# A nanobody against a DUF433 domain-containing protein

The target, a DUF433 domain-containing protein: MAIQTSGVAETLLDEPHVEGRRISVLQLRDRVEEIGDTPPATAADYDLDLAAVYQALAYHHTHPEKMAAVREARQTQTDARREEIDANRPDGVTPP

The starting nanobody: EVQLVESGGGLVQPGGSLRLSCAASGFTLNDDYAIGWVRRAPGKGEELVARIGLDYGVTYYADSVKGRFTISADISKNTAYLQMNSLRVEDTAVYYCARGYAGRFLYEEYDIWGQGTLVTVSS

The two are predicted to dock like this:
């Protein structure tokens, strides 16, 4: 795949990430759009240029099928580990 | 025999402090992982109160504890900590530490859980 979406690659992780960093597109998107932290605060936390955060967000929204595949792959990994997860989970505690 | 073991809970008065520890054994804390603290209060659901990604040290805190709780990890001691200051009665809960993965901030399953440590904040 050509690197037409500036600042995003798949060379260091099995999923889209900030170029040159092991920081996934999905973790930045979740921090900003699910938790509600601002892009500048998120950039500061990860020691990223603000542009890198916006580029990751743009990638997420312009590649919905790719991002859905990433979430599905993560879910598959979780399902494969289900026995260990269930055996270790305290009664009445649900993961976030 | 991979496990997490919490310690440091107890009875404390409002305004007091406690430091919870989460010692890992059977595996080494490293930059693949995250550690979260989840609490369960009587009659209430579960709440992720704090999380630290061990890759970049990025933290998350629930609004209910921001400014009062601090999560940290000491890789050389294979242990994570939750420093709880200015405790309130509403912080009374069983606190569990759990292992997740650093790049999976939300909507992730924690795959190893501790047994829980009780924190009671009461006059």

The site was largely helical and rich in arginine. One patch included target Gln27, Arg31, Ile35 and Tyr46, and another ran from target Arg71 through Ile85 into a proline-rich tail. The nanobody met them with its CDR2 and CDR3 loops and part of its framework. Numbering is sequential along each chain, not by an antibody scheme.

All structures and shifts in binding described here were computed, and none was checked by experiment. Each step made replacements in the baseline, the best nanobody up to that point.

## CDR3 against the helices

Step 1 put tyrosine in place of Phe105, and predicted affinity fell. The phenylalanine had rested against target Arg31 and Ile35. An added hydroxyl may have suited that spot poorly, but the variant could not be placed reliably.

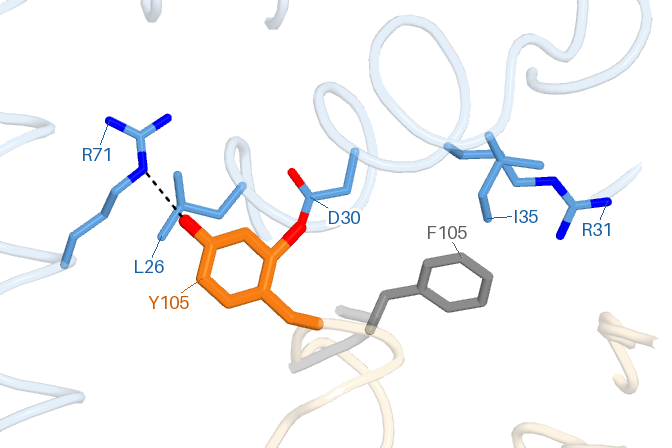
Tyrosine (orange) in place of Phe105 (gray), with target residues including Arg31 and Ile35 in blue. In every panel, a dashed line is a polar contact in that particular model; the text follows the consensus of the predictions, so the two can differ.

Step 2 tried histidine in place of Phe105, with a negative predicted effect. Its pose was also uncertain, though a smaller, more polar ring would plausibly cover target Ile35 less well.

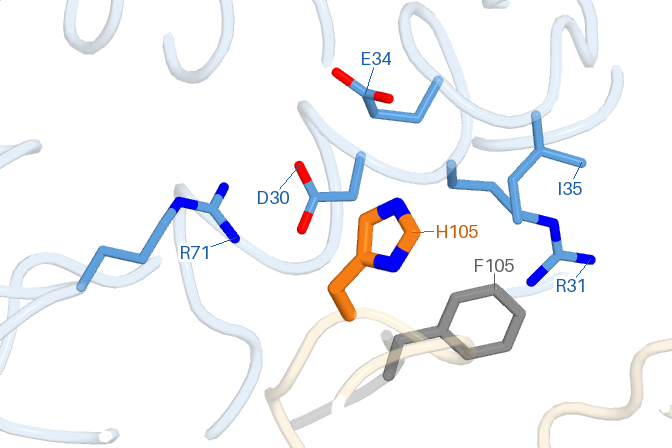
Histidine in place of Phe105, near target Arg31, Glu34 and Ile35.

With tryptophan in place of Asp111, step 3 lowered predicted affinity. The aspartate had formed a salt bridge with target Arg81 and touched target Ile85. No dependable pose emerged, but a neutral ring could not have kept the charge pair.

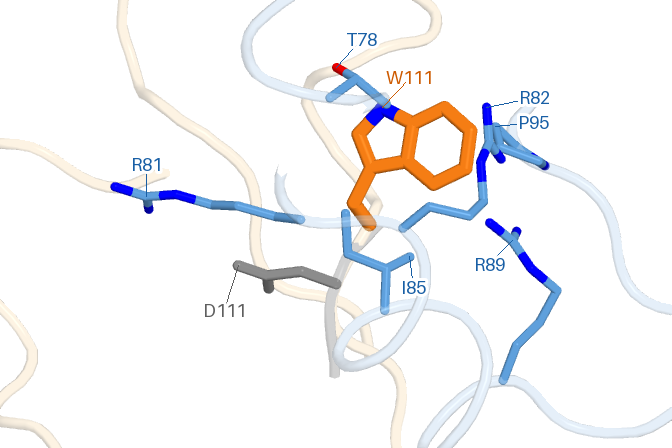
Tryptophan in place of Asp111, near target Arg81 and Ile85.

Step 4 put proline in place of Tyr107, and predicted affinity rose. Neither residue did more than graze the target. Nearby, Gly103 gained a backbone hydrogen bond to target Ser24, and Glu109 settled against target Arg74, although it also neared the like charge of target Asp30. Proline restricts the backbone and may have favored a useful loop shape. It entered the baseline.

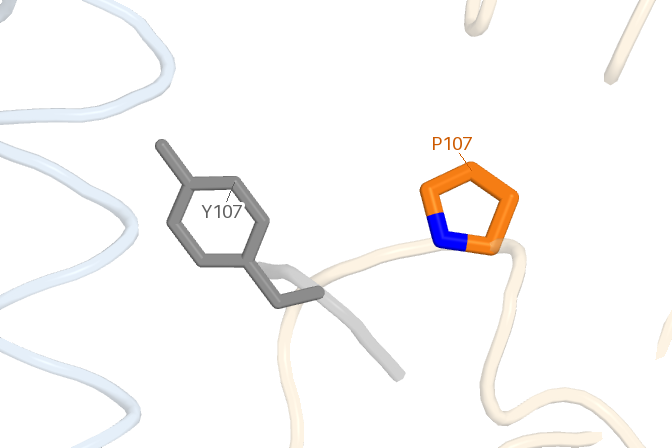
Proline in place of Tyr107, with the earlier nanobody overlaid on the new pose and no target residue near enough to draw.

In step 5, asparagine in place of Gly103 had a positive predicted effect. The backbone bonds to target Ser24 and Arg74 remained, and the new residue reached target Leu13. Added contact or reduced flexibility could have helped. Asn103 was carried forward.

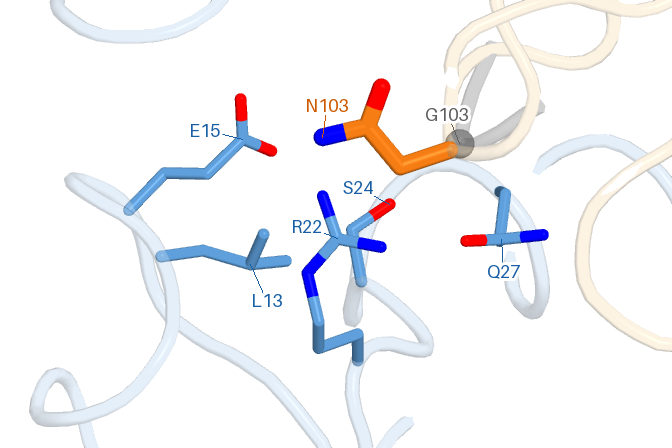
Asparagine in place of Gly103, near target Leu13 and Ser24.

Step 6 combined glycine in place of Asp55, asparagine in place of Arg104 and tyrosine in place of Phe105. Predicted affinity fell sharply. Asp55, in CDR2, had only brushed target Arg22, whereas Arg104 had hydrogen-bonded to target Gln77 and Phe105 had lain against target Gln27, Arg31 and Ile35. The new pose was unreliable, and this step alone could not apportion the loss.

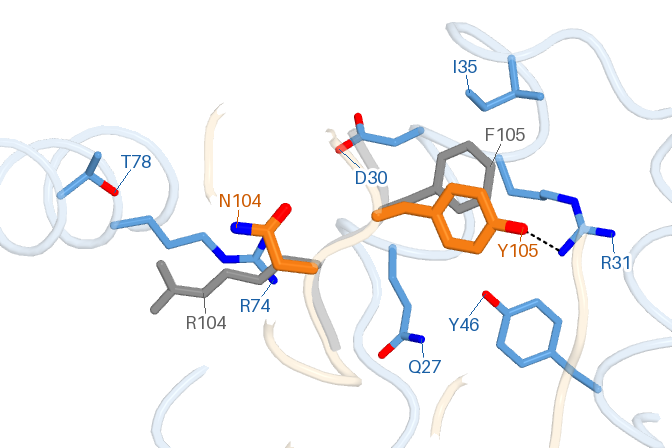
Tyrosine in place of Phe105 and asparagine in place of Arg104, near target Arg31, Ile35 and Arg74.

Step 7 made tyrosine in place of Phe105 the sole replacement, and the predicted effect was strongly negative. Tyrosine hydrogen-bonded to target Arg31 and Tyr46 but lost target Ile35, while CDR2 lost its bonds to target Arg22 and Arg31. Accommodating the hydroxyl apparently cost more than its new bonds returned.

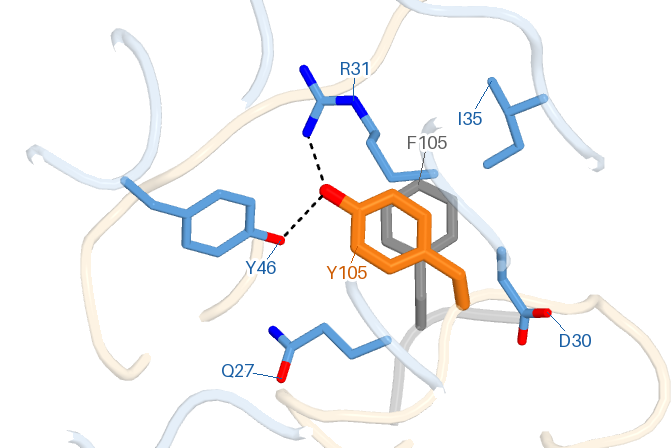
Tyrosine in place of Phe105, near target Arg31, Ile35 and Tyr46.

## Around target Arg81

Aspartate in place of Tyr101 raised predicted affinity in step 8. This CDR3 tyrosine had leaned on target Arg81, and aspartate formed a salt bridge there, probably a better match for so positive a surface. Arg104 gained hydrogen bonds to target Arg74 and Thr78, and Glu109 paired with target Arg71, although Ala102 lost a backbone bond to target Gln27. Asp101 joined the baseline.

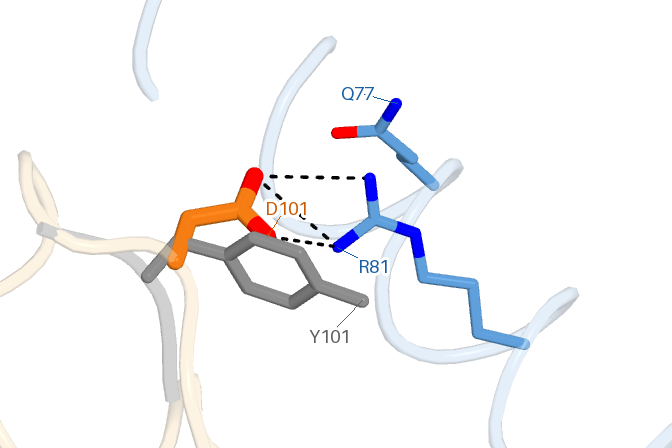
Aspartate in place of Tyr101, near target Gln77 and Arg81.

Step 9 brought glutamate in place of Arg51, tyrosine in place of Asp55 and phenylalanine in place of Asp111, and predicted affinity dropped steeply. The two CDR2 residues had made little contact, while Asp111 had paired with target Arg81. Losing that pair would fit step 3, but three replacements and an uncertain pose left the cause open.

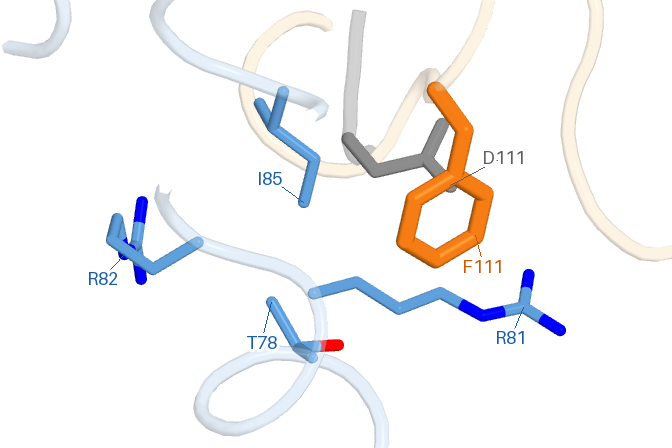
Phenylalanine in place of Asp111, near target Arg81, Arg82 and Ile85.

## The edges of the site

Step 10 restored glycine in place of Asn103, and predicted affinity fell. Both backbone bonds, to target Ser24 and Arg74, survived, but Phe105 lost contact with target Gln27. Together with step 5, this suggested that asparagine helped hold the loop in shape.

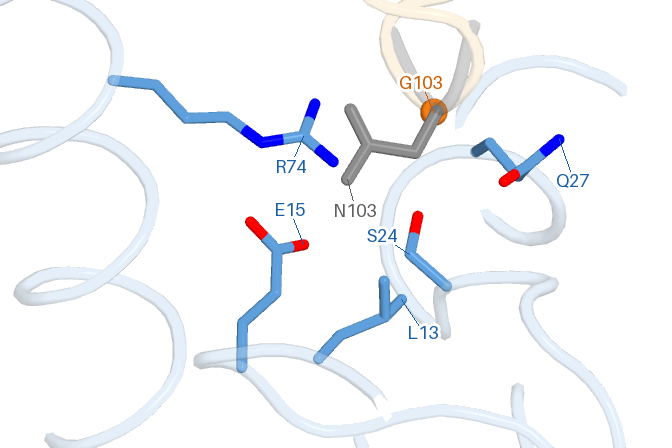
Glycine in place of Asn103, near target Ser24, Gln27 and Arg74.

Step 11 joined aspartate in place of Tyr56, serine in place of Glu108 and aspartate in place of Ile112. The predicted effect was positive. In CDR2, position 56 gave up its contacts with target Arg22 and Ile23. In CDR3, Ser108 kept the backbone bond to target Arg82, and Asp112 stayed against target Ile85 while adding a salt bridge to target Arg89. That bridge was a plausible contributor, but no replacement was tested alone. All three passed into the baseline.

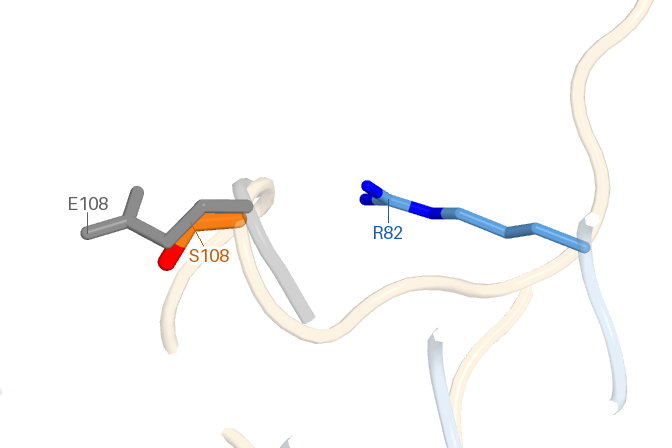
Serine in place of Glu108, beside target Arg82.

## The helix face from target Arg74 to Thr78

In step 12, glutamate in place of Arg104 lowered predicted affinity. Despite lying near the like charges of target Arg74 and Arg81, the arginine had rested on Arg74 and hydrogen-bonded to its backbone, as well as to target Gln77 and Thr78. Glutamate traded all this for a salt bridge with target Arg81, apparently a poor exchange.

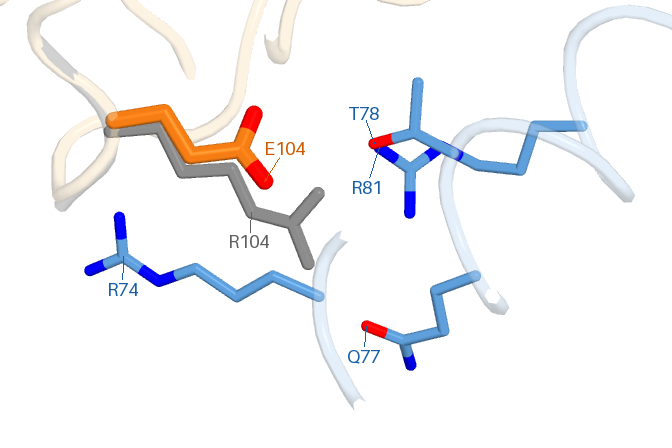
Glutamate in place of Arg104, near target Arg74, Gln77, Thr78 and Arg81.

Step 13 put alanine in place of Arg104, with a strongly negative predicted effect. Alanine scarcely reached target Arg74, and the bonds of neighboring Asn103 rearranged. Relieving charge repulsion seemed not to make up for the lost reach and hydrogen bonding.

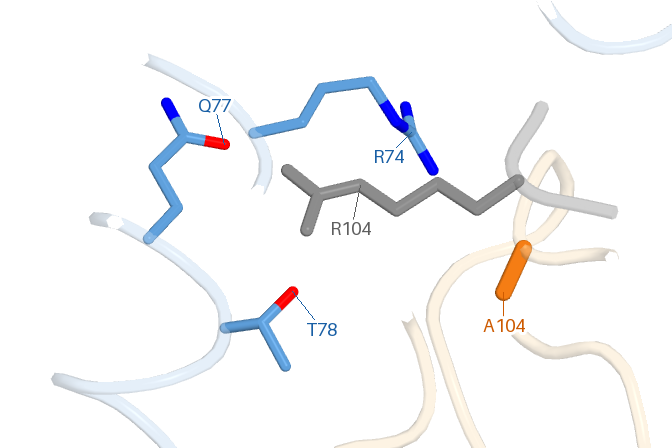
Alanine in place of Arg104, near target Arg74, Gln77 and Thr78.

## CDR2 and the flanks of CDR3

With leucine in place of Val58, predicted affinity fell sharply in step 14. This CDR2 valine had fitted against target Asp45 and Tyr46. Leucine kept only the latter contact, and adjacent Thr59 lost its backbone bond to target Arg31, suggesting that the longer side chain displaced the loop.

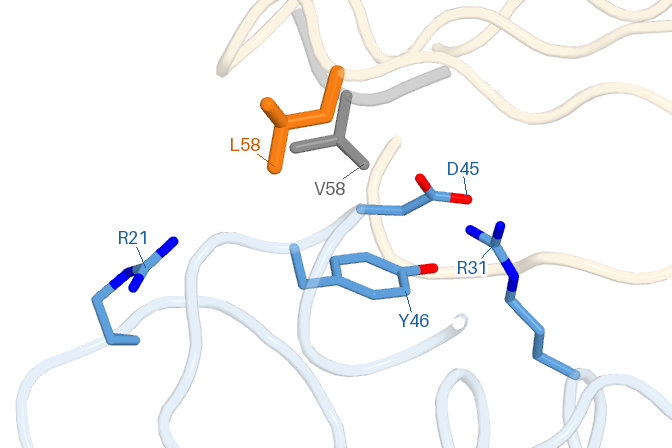
Leucine in place of Val58, near target Arg31, Asp45 and Tyr46.

Step 15 tried glycine in place of Tyr110 and gave a large fall in predicted affinity. The tyrosine had bonded to target Arg82 through its backbone. Glycine could in principle do the same, so that contact did not explain the loss. The loop may have loosened, but there was no trustworthy pose to show it.

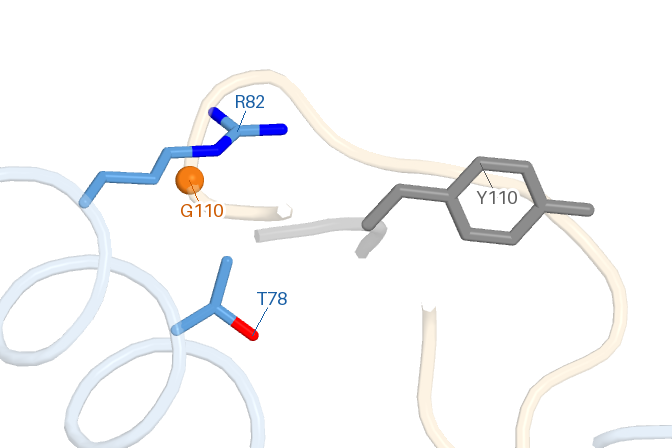
Glycine in place of Tyr110, overlaid on the earlier pose near target Thr78 and Arg82.

Step 16 combined valine in place of Thr59, isoleucine in place of Asp101 and lysine in place of Arg104. The predicted effect was strongly negative. Val59 retained the backbone bond to target Arg31, and Lys104 still bonded to target Gln77 and Thr78, though no longer to the backbone of target Arg74. Ile101 lost the salt bridge to target Arg81. Either loss could have mattered, and their shares were not separable.

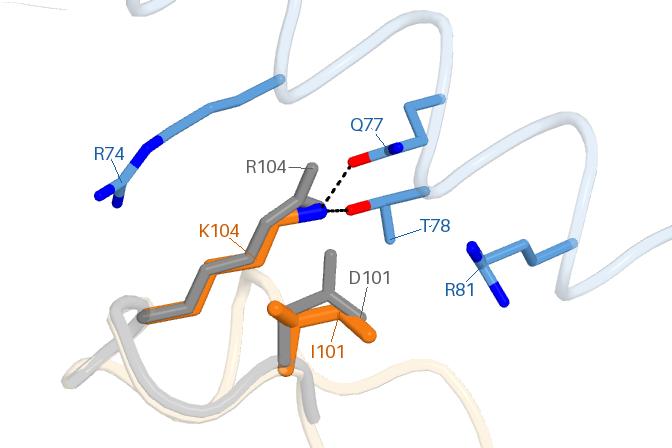
Lysine in place of Arg104 and isoleucine in place of Asp101, near target Arg74, Gln77, Thr78 and Arg81.

Aspartate in place of Ala102 left predicted affinity about level in step 17. Both residues merely skimmed target Gln27, and the added charge found no partner. The baseline kept alanine.

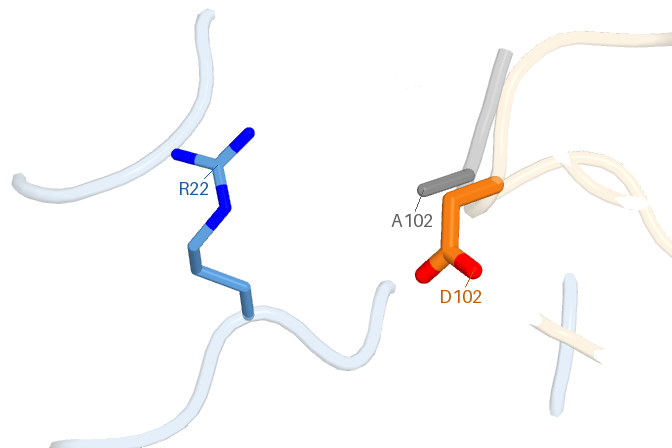
Aspartate in place of Ala102, near target Arg22.

## The whole interface

The best design was the baseline from step 11, with predicted affinity far above the start and a confidently modelled interface. Its replacements were Asp56, Asp101, Asn103, Pro107, Ser108 and Asp112.

Its sequence: EVQLVESGGGLVQPGGSLRLSCAASGFTLNDDYAIGWVRRAPGKGEELVARIGLDDGVTYYADSVKGRFTISADISKNTAYLQMNSLRVEDTAVYYCARGDANRFLPSEYDDWGQGTLVTVSS

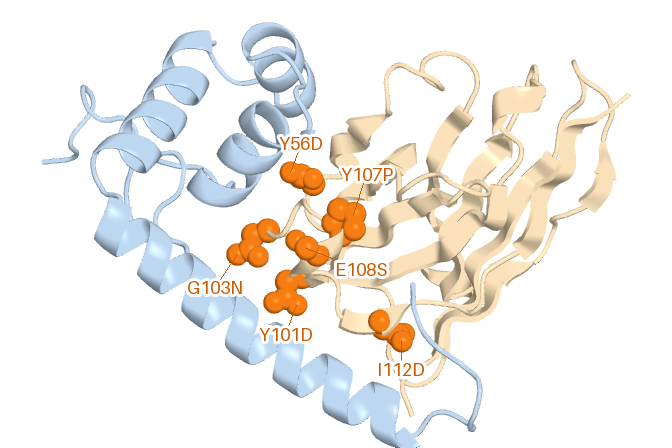
The final complex, with the target pale blue, the nanobody pale orange and side chains that differ from the start as orange spheres.

The predictions favored acidic side chains where they could pair with target arginines: nanobody Asp101 and Asp111 at target Arg81 and, on less direct evidence, Asp112 at target Arg89 and Glu109 at target Arg71 and Arg74. Negative charge did not help everywhere. It added nothing at nanobody position 102, and position 104 did best with a long, hydrogen-bonding arginine.

On the other patch, the predictions favored closely fitting nonpolar groups, with Phe105 against target Arg31 and Ile35 and Val58 against target Asp45 and Tyr46. Asn103 and Pro107 were also preferred, perhaps for shaping CDR3. The nanobody replacements to avoid, by these predictions, were more polar rings at 105, leucine at 58, aromatics at 111, alanine or glutamate at 104, and glycine at 103 or 110.